The target is a transcriptional regulator of the ArsR family, a group of bacterial DNA-binding proteins.

Target sequence: MPACCPPAEPMPPVPREEGEQGEQLARLAKALAHPARVAIIRLLVRHEGCIVGEIVDELPLAQSTISQHLKQLKDAGLVRGEVDGPRICYCVEPGAVALFKALVAAL

The starting design, an 88-residue minibinder: GPPGGEDSANTKKIQALLIKLRKLVGPEEGPDAEMFNKNFDPKAMSKEEILDFVEVMDEDANLEGKSEKDIKEARKVIAEIRKLLKAQ

Predicted complex (target, then binder):
Amino acid sequence: MPACCPPAEPMPPVPREEGEQGEQLARLAKALAHPARVAIIRLLVRHEGCIVGEIVDELPLAQSTISQHLKQLKDAGLVRGEVDGPRICYCVEPGAVALFKALVAAL
Amino acid sequence: GPPGGEDSANTKKIQALLIKLRKLVGPEEGPDAEMFNKNFDPKAMSKEEILDFVEVMDEDANLEGKSEKDIKEARKVIAEIRKLLKAQ
Repeated sequence: MPACCPPAEPMPPVPREEGEQGEQLARLAKALAHPARVAIIRLLVRHEGCIVGEIVDELPLAQSTISQHLKQLKDAGLVRGEVDGPRICYCVEPGAVALFKALVAAL
Repeated sequence: GPPGGEDSANTKKIQALLIKLRKLVGPEEGPDAEMFNKNFDPKAMSKEEILDFVEVMDEDANLEGKSEKDIKEARKVIAEIRKLLKAQ
């Protein structure tokens, strides 16, 4: 299936306060600190969004494991789920990825 | 080691512990719970899949919002699963 994701949101502003920058950076870094979550993000970028069956087909992980990794990515704002009929399309938030890069650059 | 005996008993014990783990800290409601529970089948999980599953379930981010009692019990269950898998 071609892309199931709506247009990306712009990058959120970098927090002005250094302490807030550190908290945000830590949340994003924690979400990315697992090879399975990096692999999921790479799949979602490559396919311009995926339904869960496509992710399960590509990774050697149980669906419930993938669900928990996706939950962490969603909670950090790196991924969103979009309802697509009876299923959910998972999409990368490129603005959140850009924010992570900006926060690392501000160190 | 020899096939069947102790490995088979440990396999069934691990399966029961995985079911318990789901009940303690797994699904609440909504689409995330639906995805988590759909096709949840401890009998179909390989050793590697079980290790990956308990690893993600043990992360603080996935335990957020659960009671301290349930988190403590869930971590005991995870430790027992890991112990039994090492014994195989």

The site centres on the target helix running from Gln63 to Lys74, a largely polar surface of serine, threonine, glutamine and basic side chains. Around it lie target residues His34 and Arg37, the Pro60 to Ala62 loop, Val52, and the strand residues Ile88 and Tyr90. All structures and binding effects here are model predictions, and experiments might show something different.

Each mutant is made from the baseline, the best design so far, and compared with it. Substitutions are always in the binder.

## Mutant 1

Phe36Tyr + Asp52Asn is evaluated, and this binder is predicted to bind far more weakly than the baseline. In the baseline, Phe36 on helix 2 rests against target Ser64, Ser67 and Gln68, while Asp52 on helix 3 touches target Leu61. The mutant cannot be placed reliably on the target. The added hydroxyl may crowd the site or the lost charge may matter, but the pair does not separate these.

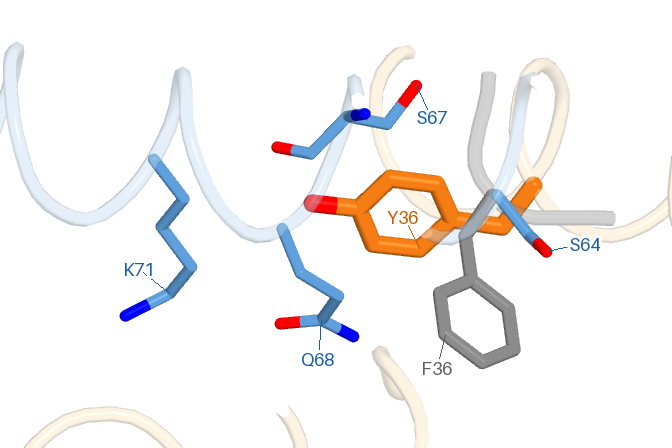
Phe36Tyr beside target Ser64, Ser67, Gln68 and Lys71, with the old side chain gray, the new one orange and target residues blue. The close-ups each come from a single predicted structure, whose polar contacts are dashed; the text follows the consensus of the predictions, so the two can differ.

## Mutant 2

Lys38His appears inconsequential for predicted binding. Lys38 on helix 2 has a backbone hydrogen bond with target Gln63, and histidine leans against the same residue instead. The exchange seems roughly even, so the baseline keeps lysine.

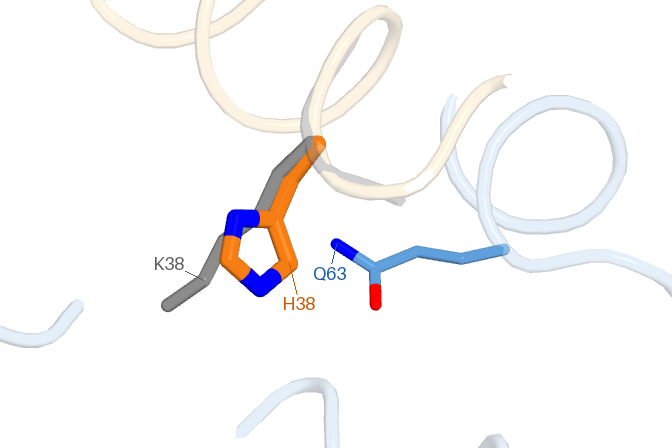
Lys38His beside target Gln63.

## Mutant 3

Computed for Asp32Glu + Glu55Asp + Asn62Asp: much weaker binding to the target. In the baseline, Asp32 on helix 2 has a salt bridge to target Lys74 and a backbone hydrogen bond with Ser67. Binder Glu55 hydrogen bonds to target His34, and loop residue Asn62 lies against target Gln68 and Gln72. No dependable bound structure emerges, and the loss cannot be assigned to any one substitution.

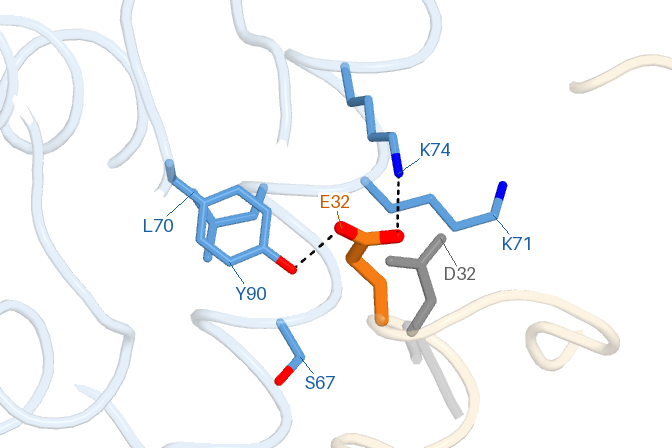
Asp32Glu with target Ser67, Leu70, Lys71, Lys74 and Tyr90.

## Mutant 4

Gly1Ser + Glu55Asp is flagged as down in predicted affinity. Position 1 has no lasting target contact with either residue. On helix 3, Asp55 keeps the charge of glutamate but is one methylene shorter, and the hydrogen bond to target His34 disappears. Binder Met35 also loses target Leu70. Insufficient reach at position 55 is the likelier cause.

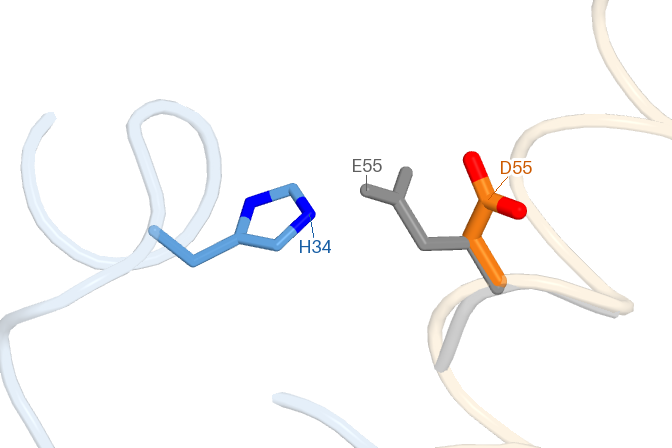
Glu55Asp beside target His34.

## Mutant 5

On evaluation, Phe40Leu + Glu55Asn is expected to bind far more weakly than the baseline. Loop residue Phe40 only grazes target Ser64, whereas Glu55 supplies the bond to target His34. Asparagine is shorter and neutral, so it plausibly gives up that bond. The mutant's placement is uncertain, however, and losing the phenylalanine ring could also contribute.

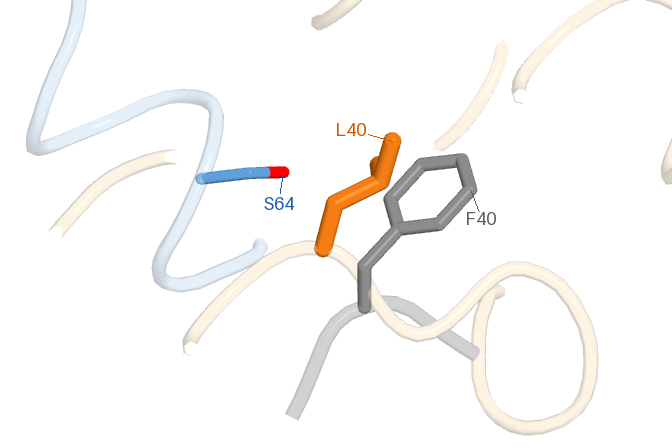
Phe40Leu beside target Ser64.

## Mutant 6

Val56Leu + Asn62Gln appears detrimental to predicted binding. Leu56 on helix 3 meets target Thr65, Gln68 and His69 as valine does, and Gln62 turns packing against target Gln68 and Gln72 into hydrogen bonds. Elsewhere, binder Glu49 gains target Ala62, but binder Met35, Phe53 and Met57 lose target Leu70, Ser64 and Gln68, respectively. The two longer side chains may prop the surfaces apart, costing more than the new bonds return.

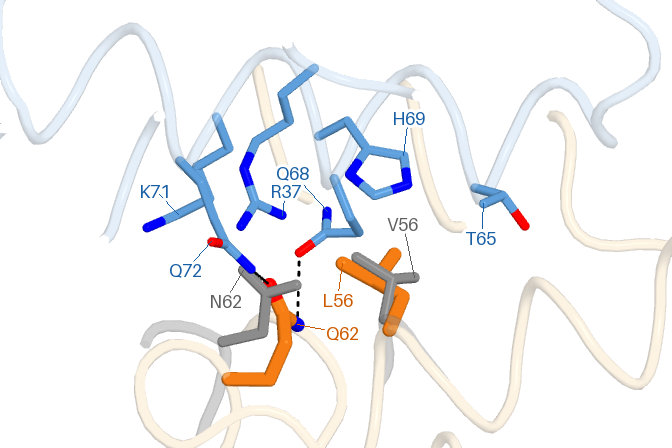
Val56Leu + Asn62Gln with target Thr65, Gln68, His69 and Gln72.

## Mutant 7

Computed for Phe53Ala + Met57Tyr: a large drop in binding. In the baseline these helix 3 residues cover target Ser64 and Gln68, respectively. Alanine removes a broad hydrophobic surface, and tyrosine puts a rigid ring in place of a flexible chain. Either could spoil the fit, and there is no trustworthy bound structure to tell which.

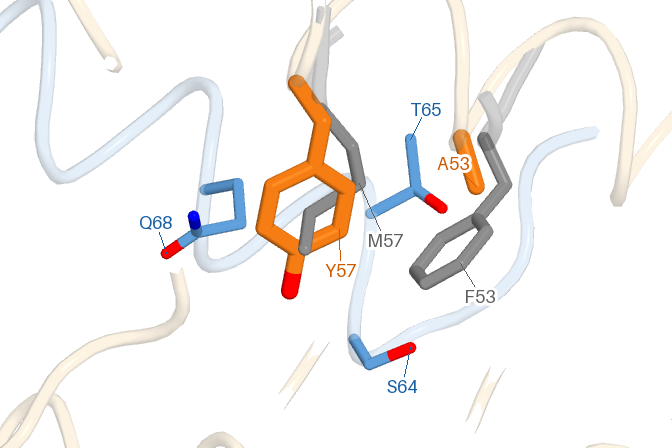
Phe53Ala + Met57Tyr with target Ser64, Thr65 and Gln68.

## Mutant 8

For Asp32Asn + Val56Glu, predicted affinity is sharply down. Asparagine lacks the charge that pairs Asp32 with target Lys74. Glutamate brings a charge to the spot where Val56 nestles against target Thr65, Gln68 and His69, and burying a carboxylate is usually costly. Both explanations are inferences, since the binding mode is unresolved.

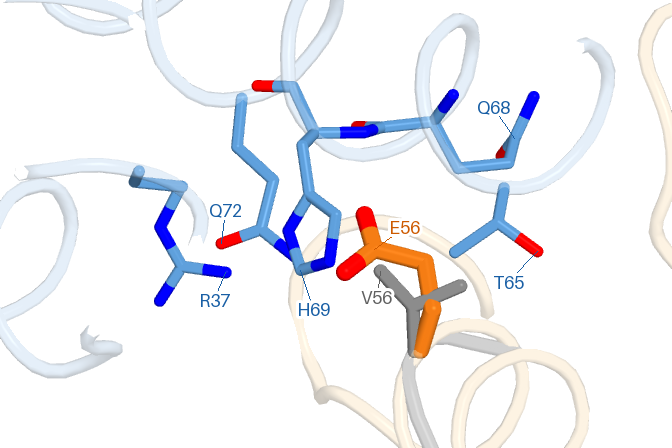
Val56Glu laid onto the baseline's pose, with target Arg37, Thr65, Gln68, His69 and Gln72.

## Mutant 9

Phe36Ser is evaluated, and this binder is predicted to bind more weakly than the baseline. The phenylalanine ring spans target Ser64, Ser67 and Gln68, while serine only brushes the first two. Binder Met35 loses target Leu70, and a new hydrogen bond from binder Asn62 to target Gln68 does not make up the difference. Even this polar helix seems to benefit from a broad nonpolar cover.

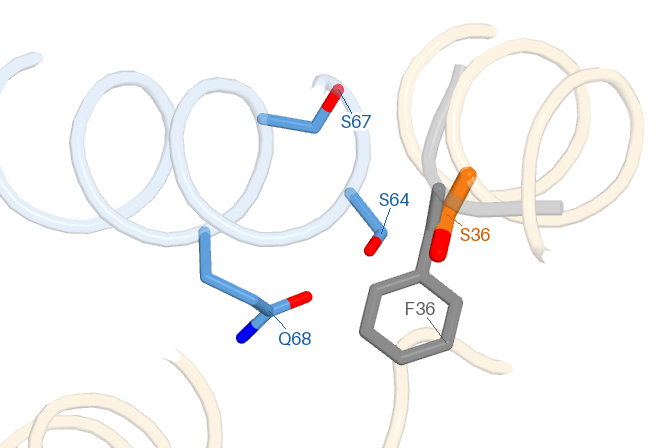
Phe36Ser with target Ser64, Ser67 and Gln68.

## Mutant 10

Glu59Gln appears severely detrimental to predicted binding. Glu59, in the loop after helix 3, forms a salt bridge with target Arg37 and a hydrogen bond with Gln72. Glutamine has nearly the same shape and can still hydrogen bond, yet the mutant finds no convincing position on the target. This points to the negative charge as the important feature.

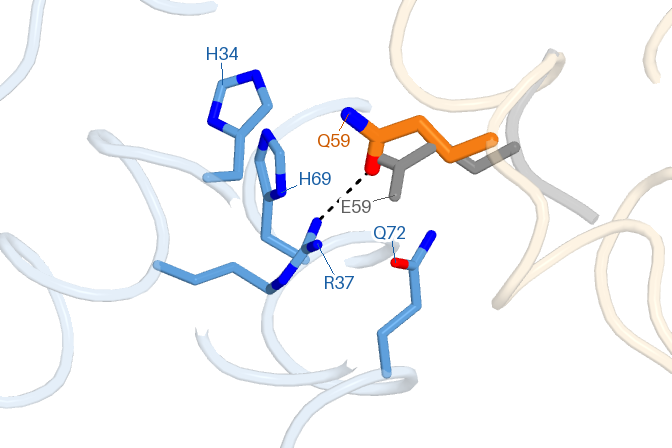
Glu59Gln with target His34, Arg37, His69 and Gln72.

## Mutant 11

Computed for Met35Trp + Lys38Met + Glu55Asp: weaker binding to the target. Met35 on helix 2 reaches target Val52, Ser67, Leu70 and Tyr90 and has a backbone hydrogen bond with Gln63. Tryptophan touches Val52, Gln63 and Ser67 but misses Leu70 and Tyr90. Binder Met38 and Asp55 make no lasting contacts, giving up target Gln63 and His34. Any of these losses may contribute.

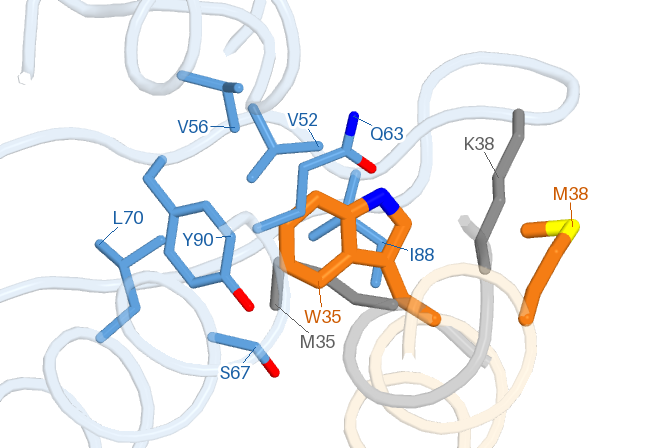
Met35Trp + Lys38Met with target Val52, Gln63, Ser67, Leu70 and Tyr90.

## Mutant 12

Met35Ser + Glu49Gln is flagged as up in predicted affinity and becomes the baseline. Ser35 surrenders the methionine's contacts and just grazes target Ser67. On helix 3, Glu49 only skims target Pro60, Leu61, Ala62 and Thr65, whereas Gln49 settles against Leu61 and Ala62. Binder Asn62 gains a hydrogen bond to target Gln68 but loses its packing on Gln72, and binder Phe36 loses target Gln68.

A neutral amide may suit the nonpolar target loop better than a carboxylate does. Neither substitution is isolated, though, and the contacts do not fully explain the gain.

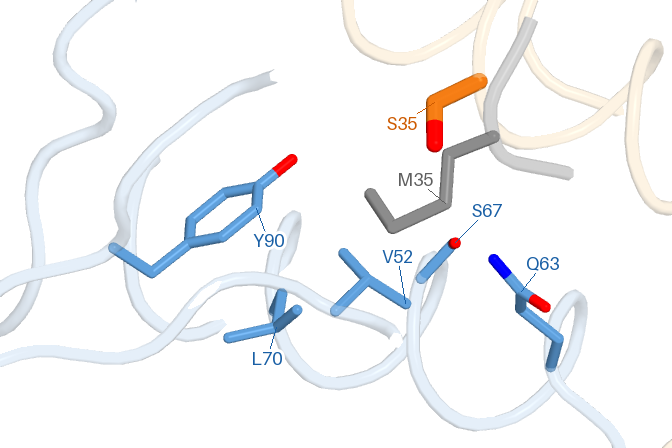
Met35Ser with target Val52, Gln63, Ser67, Leu70 and Tyr90.

## Mutant 13

On evaluation, Asp60Leu is expected to bind far more weakly than the baseline. Loop residue Asp60 makes only marginal contact with target Lys30, too little to explain why the mutant has no reliable bound arrangement. The aspartate may attract the lysine at a distance or help shape the loop that carries binder Glu59.

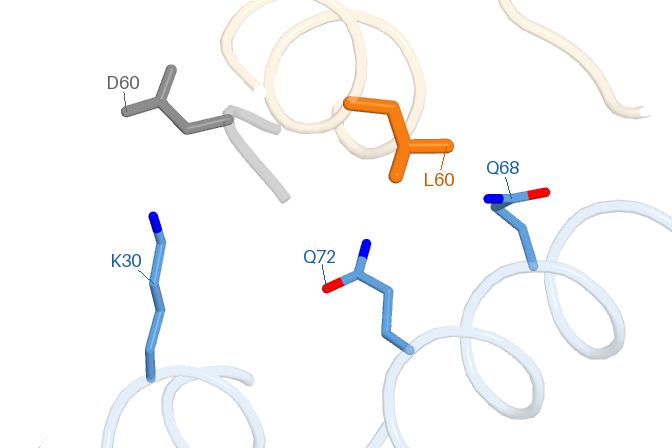
Asp60Leu laid onto the baseline's pose, with target Lys30, Gln68 and Gln72.

## Mutant 14

Glu59Phe appears highly detrimental to modelled binding. An aromatic ring cannot reproduce the salt bridge to target Arg37, and the complex is again poorly defined. A polar and a nonpolar neutral replacement now fare alike, strengthening the case for charge here.

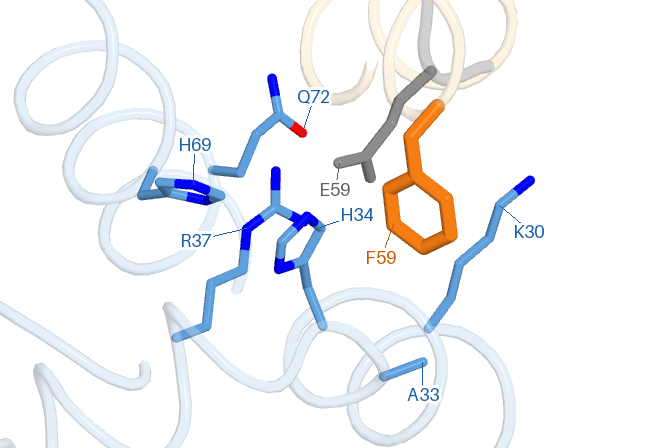
Glu59Phe with target Lys30, Ala33, His34, Arg37, His69 and Gln72.

## Mutant 15

Computed for Ala61Ser + Asn62Ser + Lys83Glu: tighter binding to the target, so all three join the baseline. In the loop, Ser61 rests on target Gln72 as alanine does. Ser62 keeps the asparagine's hydrogen bond to target Gln68, packs against it, and adds a bond to Gln72. Hydrogen bonds also form from binder Ser35 to target Ser67 and from binder Glu59 to target Gln72.

The small hydroxyl at 62 may let the loop fit the two glutamines more closely. Position 83 on helix 4 stays off the interface, but its charge reversal could also help against this basic site.

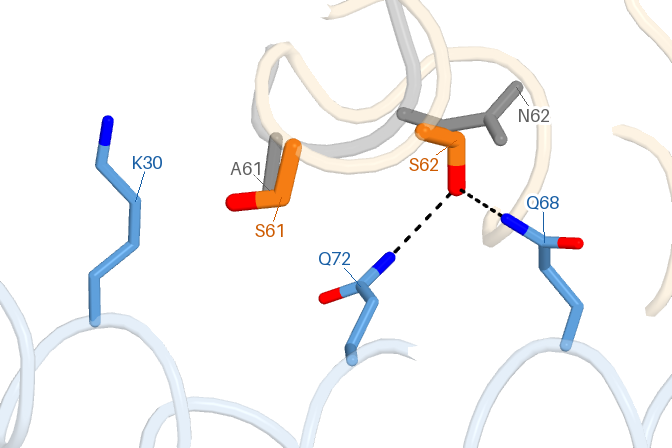
Ala61Ser + Asn62Ser with target Lys30, Gln68 and Gln72.

## Mutant 16

For Glu59Tyr + Ser62Gln, predicted affinity is steeply down. Tyrosine removes the carboxylate that engages target Arg37 and Gln72, and glutamine lengthens the side chain bonded to target Gln68 and Gln72. No credible docking remains. Given the other mutants at position 59, the lost charge alone could account for this.

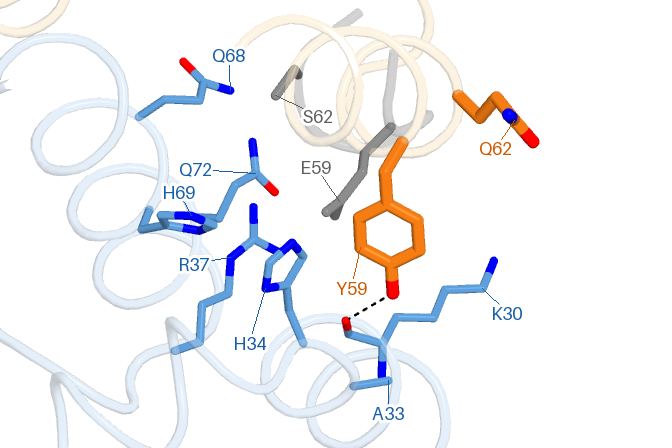
Glu59Tyr + Ser62Gln with target His34, Arg37, Gln68, His69 and Gln72.

## Mutant 17

Asp32Glu appears beneficial to predicted binding and is carried into the baseline. Glutamate retains the salt bridge to target Lys74, lies along Leu70, Lys71, Lys74 and Tyr90, and hydrogen bonds to Tyr90. Binder Pro27 gains target Lys71, while binder Asn39 loses a hydrogen bond to target Gln63 and binder Phe53 loses target Ser64.

The extra methylene seems to add reach while preserving charge. The same substitution is present in mutant 3, so that loss probably reflects its companions or the earlier background.

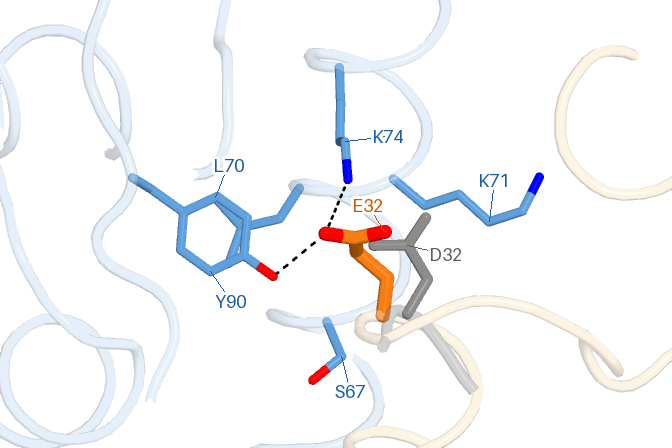
Asp32Glu among target Ser67, Leu70, Lys71, Lys74 and Tyr90.

## Mutant 18

Pro31Trp + Glu32Gln is evaluated, and this binder is predicted to bind more weakly than the baseline. Pro31 on helix 2 touches only target Ile88, and tryptophan adds Lys74, Gly81 and Tyr90. Binder Gln32 stays against target Lys71 and Lys74 but loses the salt bridge and its contacts with Leu70 and Tyr90. The broader ring apparently cannot repay those losses, although removing proline may have its own cost.

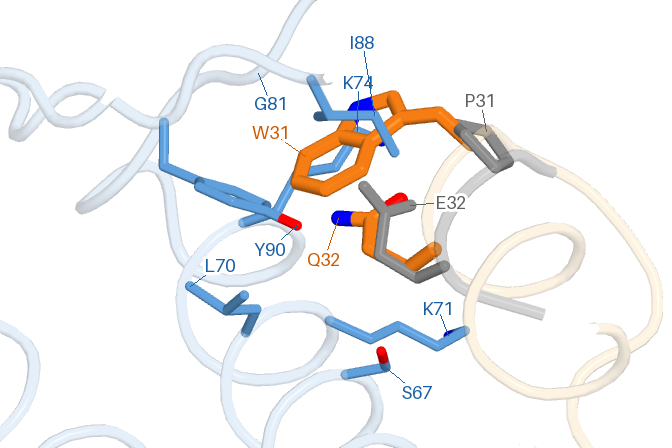
Pro31Trp + Glu32Gln with target Leu70, Lys71, Lys74, Gly81, Ile88 and Tyr90.

## Mutant 19

Computed for Met45Ile + Ser61His + Ser62Gln: much weaker binding to the target. Loop position 45 touches target Ala62 with either side chain. His61 keeps target Gln72 and adds Lys71 and a hydrogen bond to Asp75, but Gln62 loses both of the serine's hydrogen bonds and only skims target Gln68. Binder Pro27, Glu32 and Met57 also lose packing against target Lys71, Lys74 and Gln68, respectively. Added bulk in the loop at 61 and 62 may shift the binder out of place.

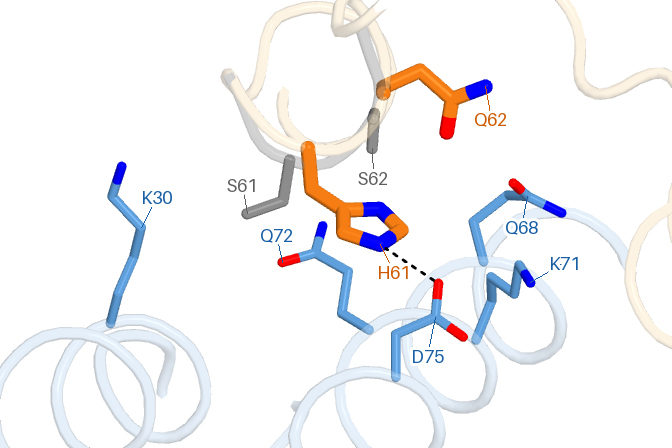
Ser61His + Ser62Gln with target Lys30, Gln68, Lys71, Gln72 and Asp75.

## The resulting design

The best design is mutant 17, which carries Asp32Glu + Met35Ser + Glu49Gln + Ala61Ser + Asn62Ser + Lys83Glu. It is predicted to bind far better than the starting design, and its interface is modelled with confidence.

Final sequence: GPPGGEDSANTKKIQALLIKLRKLVGPEEGPEAESFNKNFDPKAMSKEQILDFVEVMDEDSSLEGKSEKDIKEARKVIAEIRELLKAQ

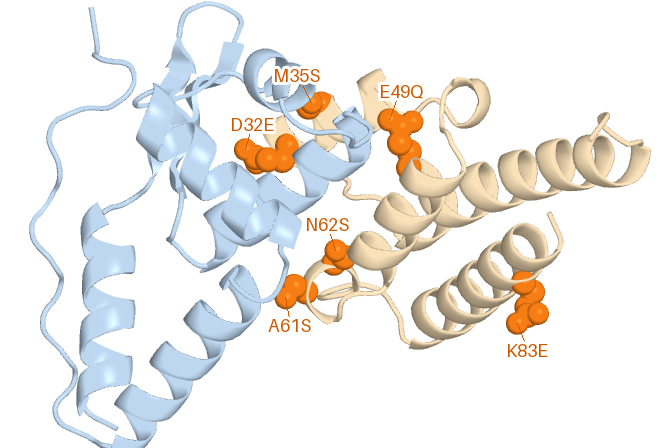
The final complex, with the target pale blue, the binder pale orange and side chains that differ from the start as orange spheres.

## What this target wants

The predictions favor a binder with glutamates flanking the central target helix. Binder Glu59 pairs with target Arg37, and binder Glu32 reaches target Lys74 and Tyr90, both supported by single substitutions. Glutamate also seems preferred at 55, where it is long enough to meet target His34, though that position never changes alone.

Between them, the predictions favor nonpolar cover from binder Phe36 and, less certainly, Val56 and Met57, over target Ser64, Gln68 and His69. They also favor serines at binder positions 35, 61 and 62, facing target Ser67, Gln68 and Gln72, and a neutral Gln49 beside target Leu61. These preferences come from combined substitutions, so their separate contributions are unknown.

The changes to avoid in these models are removing the acid at binder positions 59 or 60 and shrinking Phe36 to serine, and probably also neutralizing 32, shortening 55 or placing glutamine at 62. A larger side chain that gains local contacts is no assurance of tighter predicted binding when contacts elsewhere give way.